The target is FliS, a flagellar secretion chaperone from Alphaproteobacteria.

Target sequence: MSNGEKLDSLFLVDNKEATVGAINNIKKIIKLTLDQIEQLKSEKVHNSKSIELCQNTIKNLYMLINTIDKERNTTISKDLDYLYKHCLFAVVRVRDHKDFDFLDGCIQILSDITEGWDRVGSAVKKAPAFG

Starting minibinder sequence: PPSLAAIAYEILLSILLDNEDDDEEDVKEKIKIIDKLIELLEEDEDYDESSEILISFLKGAKYDYETKGPDFKFFPFKIFR

The two are predicted to dock like this:
Amino acid sequence: MSNGEKLDSLFLVDNKEATVGAINNIKKIIKLTLDQIEQLKSEKVHNSKSIELCQNTIKNLYMLINTIDKERNTTISKDLDYLYKHCLFAVVRVRDHKDFDFLDGCIQILSDITEGWDRVGSAVKKAPAFG
Amino acid sequence: PPSLAAIAYEILLSILLDNEDDDEEDVKEKIKIIDKLIELLEEDEDYDESSEILISFLKGAKYDYETKGPDFKFFPFKIFR
Repeated sequence: MSNGEKLDSLFLVDNKEATVGAINNIKKIIKLTLDQIEQLKSEKVHNSKSIELCQNTIKNLYMLINTIDKERNTTISKDLDYLYKHCLFAVVRVRDHKDFDFLDGCIQILSDITEGWDRVGSAVKKAPAFG
Repeated sequence: PPSLAAIAYEILLSILLDNEDDDEEDVKEKIKIIDKLIELLEEDEDYDESSEILISFLKGAKYDYETKGPDFKFFPFKIFR
């Protein structure tokens, strides 16, 4: 049973392989989102293609937000929610207002989150086998 | 000119990041500012999806200040230490 703030109990629900798989899926979505934001930032255009790119990025960010188990109410889950919402706000500003100013923070945020999931994934793979 | 949502977001970031020496009265003032921002956004003629996202963020921050007081620290870049 989870006692709230323990990171390892968050990732030991089913088995090691399922946990590693979930982390890998999250990292793939973050990588896609990061690439999309880098393209938006570097091109700084507002046309039908860039609007479609924004909408795909927003969809990915909502998927990431929906992966957060807010029932556990951990510091990590609340911080992730804040960070994903910052990125979401930034991309919506591009889509609806041609406002690129909030994108600068998104790349560092998503890179830091990816690095964190990399460390968690490595820790899970090195954990003693169950059974 | 920047929209109300953009201005309100900058104000929210300013109060969240200025937290090193908060006491109970500082937190109370931050909650008042958050409440005012929500009110202004809800009455904004240009209300849109960015306003909705920001109000969700504001309500989360208000809840954290109400439940944790000065112990709430916004440190987004150190989540996996």

Each effect described here comes from a model's assessment of the interface, so structures and outcomes alike are computed rather than measured.

Q: What does Y9F do in the binder's first helix?

A: Predicted affinity is essentially unchanged, so the starting design remains the running best. Y9 packs against the target's H86, F89 and F102 and hydrogen-bonds to H86. Phenylalanine keeps the packing but has no hydroxyl for that bond. Elsewhere, binder L13 gains contact with H86, while binder E49 loses a hydrogen bond to target Y62.

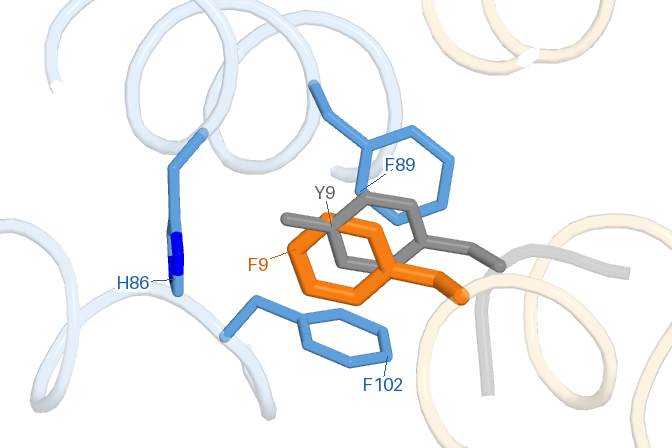
Y9F beside target H86, F89 and F102, with the old side chain gray, the new one orange and target residues blue. Dashes in these pictures mark polar contacts in a single prediction; some don't hold up in repeat predictions, and the text doesn't count them.

Q: How does D64E, in the binder's third helix, compare?

A: Predicted binding is weaker, and the mutation is dropped. D64 forms a salt bridge with target K78 and a hydrogen bond with target Y82. Glutamate keeps the bridge and packs against K78, but the bond to Y82 disappears, perhaps because the longer side chain misplaces its carboxylate. Binder F77 also loses contact with target Q108.

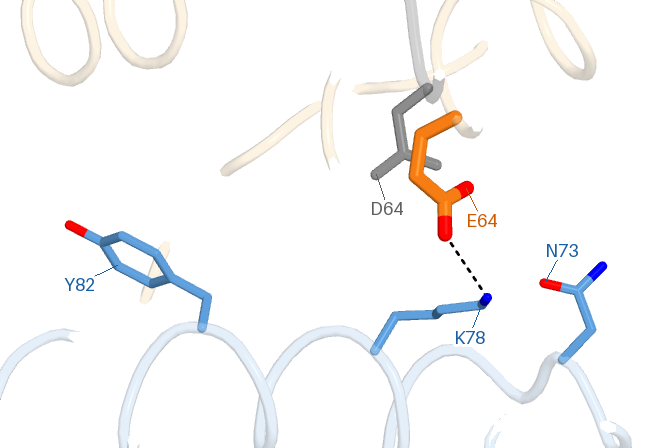
D64E with target N73, K78 and Y82.

Q: And D64S, at the same position?

A: This candidate ranks lower than the running best and is set aside. Serine is short and neutral, so it cannot reproduce the salt bridge to target K78. The modelled placement of the binder is too uncertain to say what contacts it makes instead.

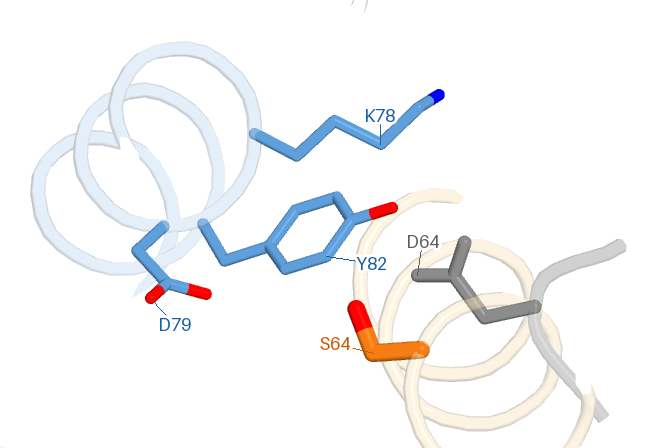
D64S with target K78, D79 and Y82.

Q: What follows from L54P, also in the third helix?

A: Predicted affinity decreases sharply, and leucine stays. L54 lies against target F89, whereas the proline candidate yields no reliable arrangement of the complex. Proline lacks the backbone NH that a helix needs for hydrogen bonding, so it may distort this helix as well as remove a hydrophobic contact.

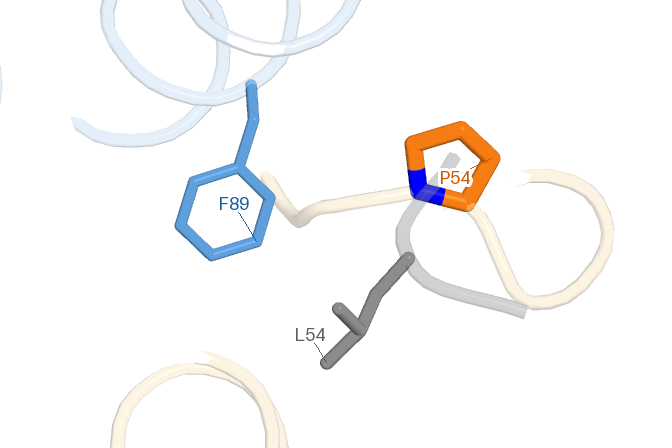
L54P, overlaid on the earlier design's pose, next to target F89.

Q: One turn along that helix, what is the effect of F57M?

A: It is predicted to stabilize the complex and becomes the running best. F57 packs against target Y82, while methionine reaches K85 and H86 as well. A flexible, unbranched chain may follow this surface better than a rigid ring. The gain comes even though binder F72 loses contact with target Y82, and binder P76 with target L83.

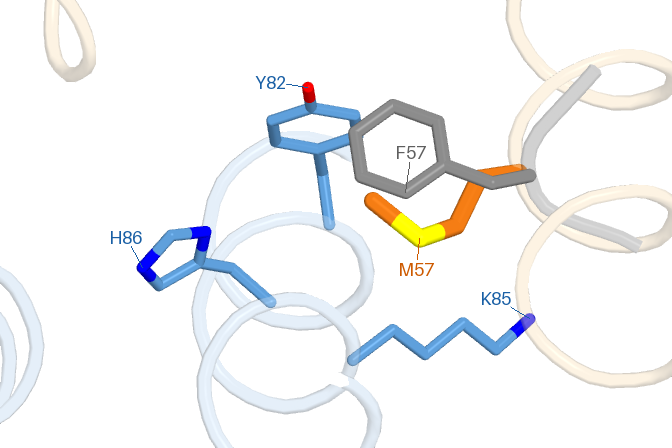
F57M among target Y82, K85 and H86.

Q: With M57 in place, what does Y9F do?

A: Predicted binding is stronger, and Y9F/F57M is now the running best. As before, the ring keeps its packing against target H86, F89 and F102 and gives up the hydrogen bond to H86. These contacts do not explain the different outcome. Positions 9 and 57 both touch H86, so one may influence the other, and a mutation that is neutral in one sequence can matter in another.

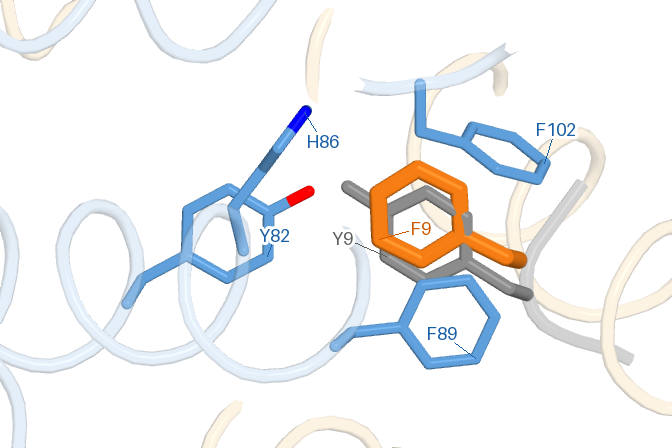
Y9F with target Y82, H86, F89 and F102.

Q: How does M57V fare?

A: Predicted affinity decreases, so methionine is retained. Valine still touches target Y82 and K85 but falls short of H86. Phenylalanine also misses H86, which suggests that methionine's advantage over both lies in reaching across this whole patch.

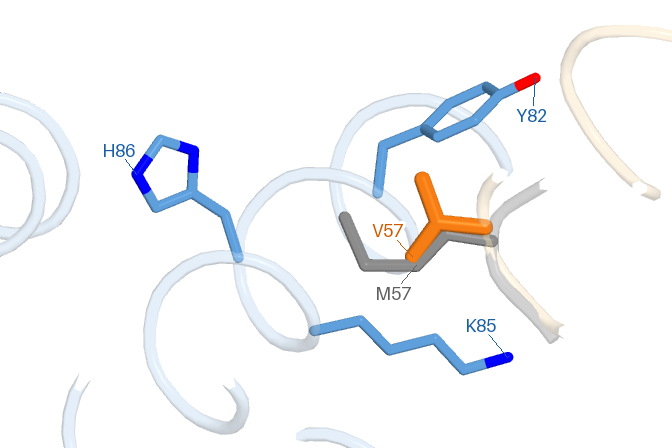
M57V with target Y82, K85 and H86.

Q: Next door, what comes of S56V?

A: The mutation is predicted to diminish binding and is not kept. S56 hydrogen-bonds to target K85, whereas valine only grazes it. Leaving the lysine's charged tip without this polar partner is a plausible cost, and a new contact between binder S50 and target R93 does not make up the difference.

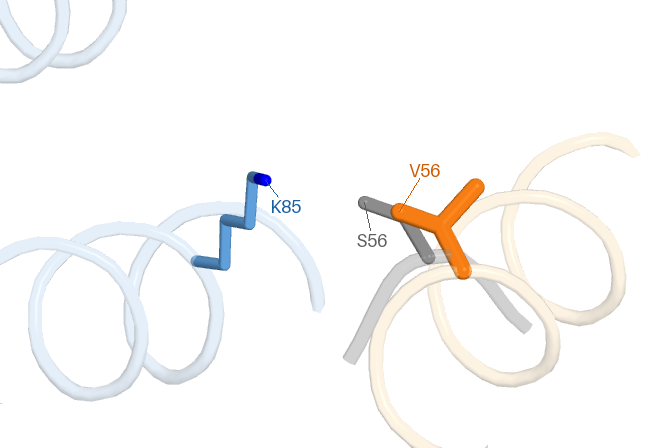
S56V beside target K85.

Q: Back in the first helix, what does L13Q bring?

A: Predicted affinity increases, and Q13 joins the running best. Leucine makes only marginal contact with target Y82 and H86. Glutamine's amide forms a hydrogen bond with Y82, and binder L12 now packs against that tyrosine too. Tyrosine offers both a polar hydroxyl and a hydrophobic ring, and engaging both may account for the gain.

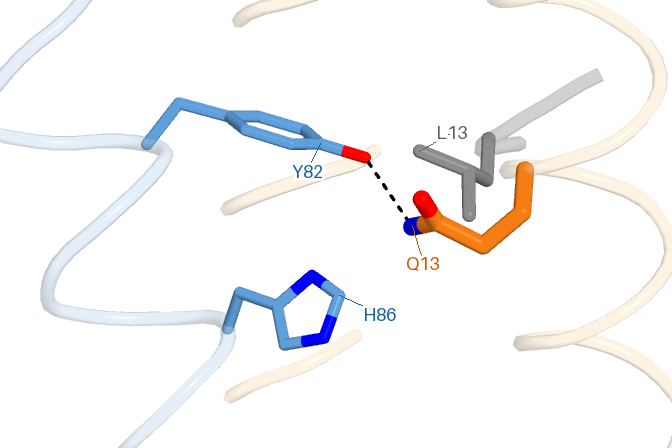
L13Q near target Y82 and H86.

Q: What happens with S56E?

A: The candidate ranks about level with the running best, which keeps its serine. A salt bridge to target K85 replaces the hydrogen bond. Taken with the valine result, this suggests that position 56 benefits from a polar partner for K85, with no clear bonus for charge.

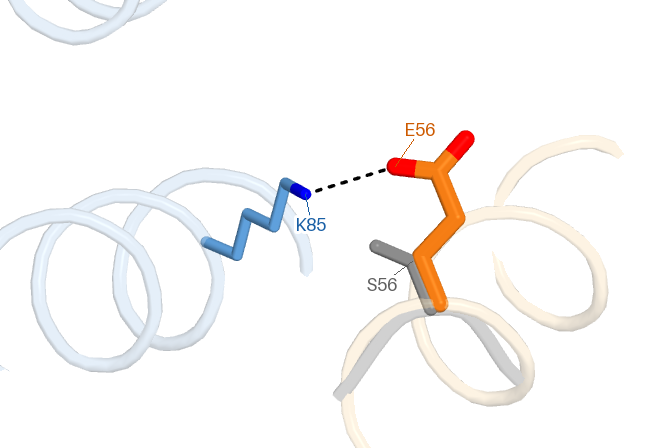
S56E beside target K85.

Q: In the loop at the binder's C-terminus, what does I79H do?

A: Predicted binding holds steady, and the mutation is not adopted. Isoleucine packs against target D79 and I113. Histidine leaves I113, lies against target T75, I76 and D79, and hydrogen-bonds to the aspartate. The new polar contact may simply offset the lost hydrophobic one.

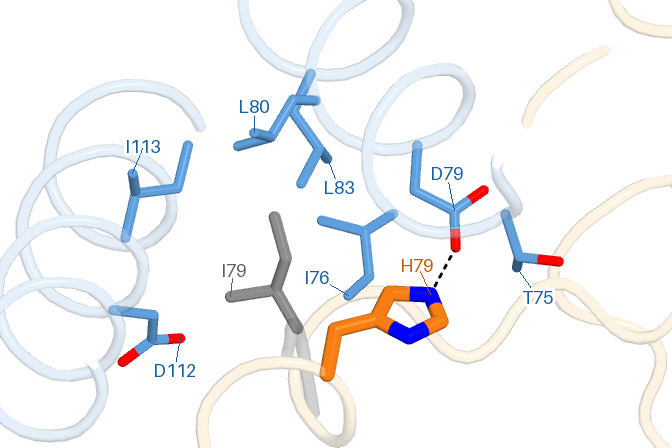
I79H amid target T75, I76, D79, L80, L83, D112 and I113.

Q: And I79L?

A: Predicted affinity hardly moves, so isoleucine remains. Leucine keeps the contact with target I113 and trades target D79 for L80 and L83. These neighbors are more hydrophobic, yet no advantage appears. This loop position seems able to settle against the target in several comparable ways.

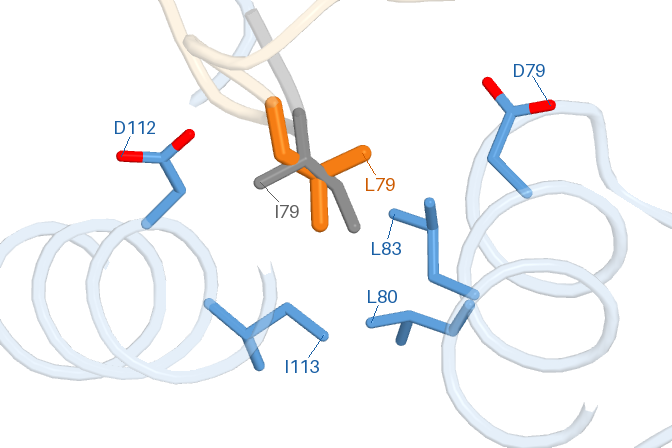
I79L amid target D79, L80, L83, D112 and I113.

Q: Early in the first helix, how does A5V compare?

A: The ranking is much the same, and the running best stands. Alanine only brushes target F89 and R93, while the larger valine packs against F89. Other binder residues already cover that ring, so further contact may add little.

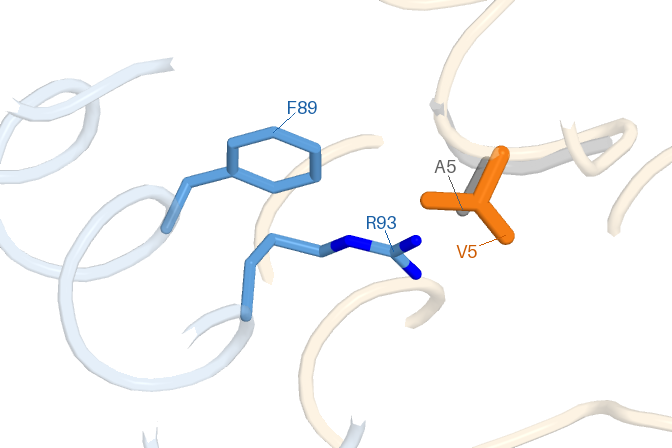
A5V near target F89 and R93.

Q: Returning to position 64, what is the effect of D64Q?

A: It is predicted to boost binding and is carried forward. By this stage D64 has lost its original salt bridge and hydrogen bond and only skims target K78. Glutamine, longer and neutral, packs against that lysine. Glutamate also packs there but ranks lower in the starting sequence, where aspartate has polar contacts to lose. The benefit may therefore depend on replacing a residue that is now doing little.

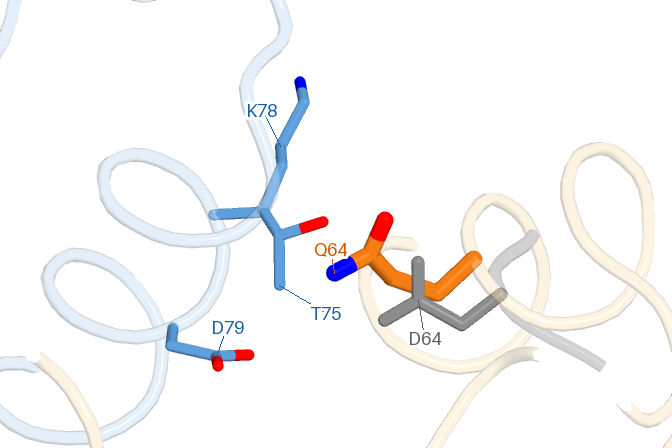
D64Q with target T75, K78 and D79.

Q: What about F72E, in the loop after the third helix?

A: Predicted binding is about as strong as before, so F72 stays. Both side chains sit at the fringe, phenylalanine just touching target D79 and glutamate target T75. The surrounding contacts shift: binder P76 gains target D79 and Y82, and binder F77 gains target L83. Meanwhile, binder K68 loses its hydrogen bond to T75, and binder F74 its packing on D79. These changes may roughly cancel.

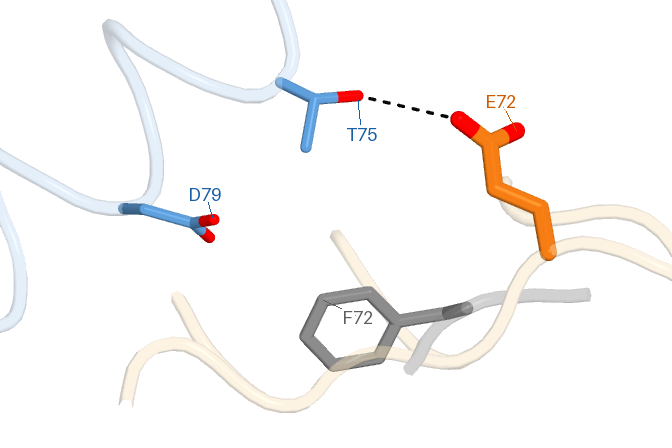
F72E near target T75 and D79.

Q: What does E10Y do in the first helix?

A: It is predicted to destabilize the complex and is discarded. Glutamate has little contact with target F102, and tyrosine does pack against it. However, binder Q13 loses its hydrogen bond to target Y82, and binder S56 its packing against target K85. The bulky ring may shift the binder enough to cost more than it contributes.

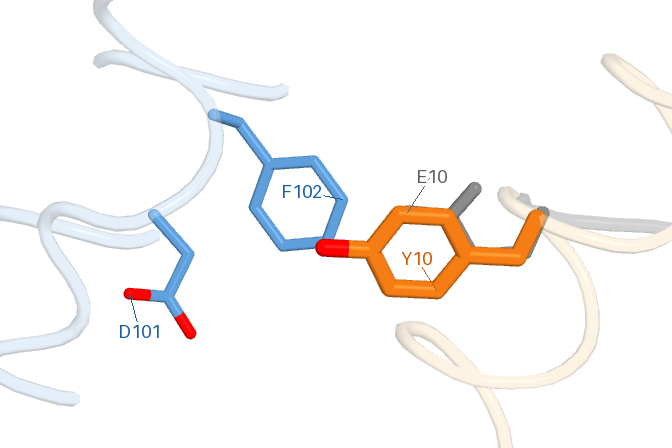
E10Y beside target D101 and F102.

The best design overall is Y9F/L13Q/F57M/D64Q, which ranks far higher than the start and has a confidently predicted interface.

Final sequence: PPSLAAIAFEILQSILLDNEDDDEEDVKEKIKIIDKLIELLEEDEDYDESSEILISMLKGAKYQYETKGPDFKFFPFKIFR

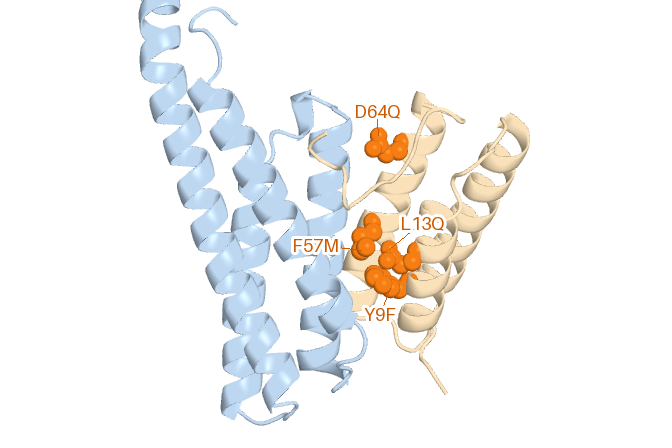
The whole final complex, with the target pale blue, the binder pale orange and side chains that differ from the start as orange spheres.

So what does FliS want from a binder? The predictions favor hydrophobic coverage of the target helix bearing Y82, K85, H86 and F89. Binder F9 supplies an aromatic ring against H86, F89 and nearby F102, binder I53 and L54 add aliphatic packing on F89, and the long, flexible M57 spans Y82, K85 and H86. Around this core, they favor an amide at binder position 13 for target Y82, a polar side chain at 56 for target K85 and, in the final setting, glutamine at 64 against target K78.

In the model, binder F80 also lies against target I76, L80, I113 and W117, and binder E49 forms a salt bridge with target R95, though no candidate tests either. Binder positions 5, 72 and 79 tolerate the substitutions tried, without predicted gain.

The predictions argue against proline at binder position 54, valine at 56 or 57, tyrosine at 10, and glutamate or serine at 64 while aspartate still holds its polar contacts. They favor a new contact only when the rest of the interface can accommodate it.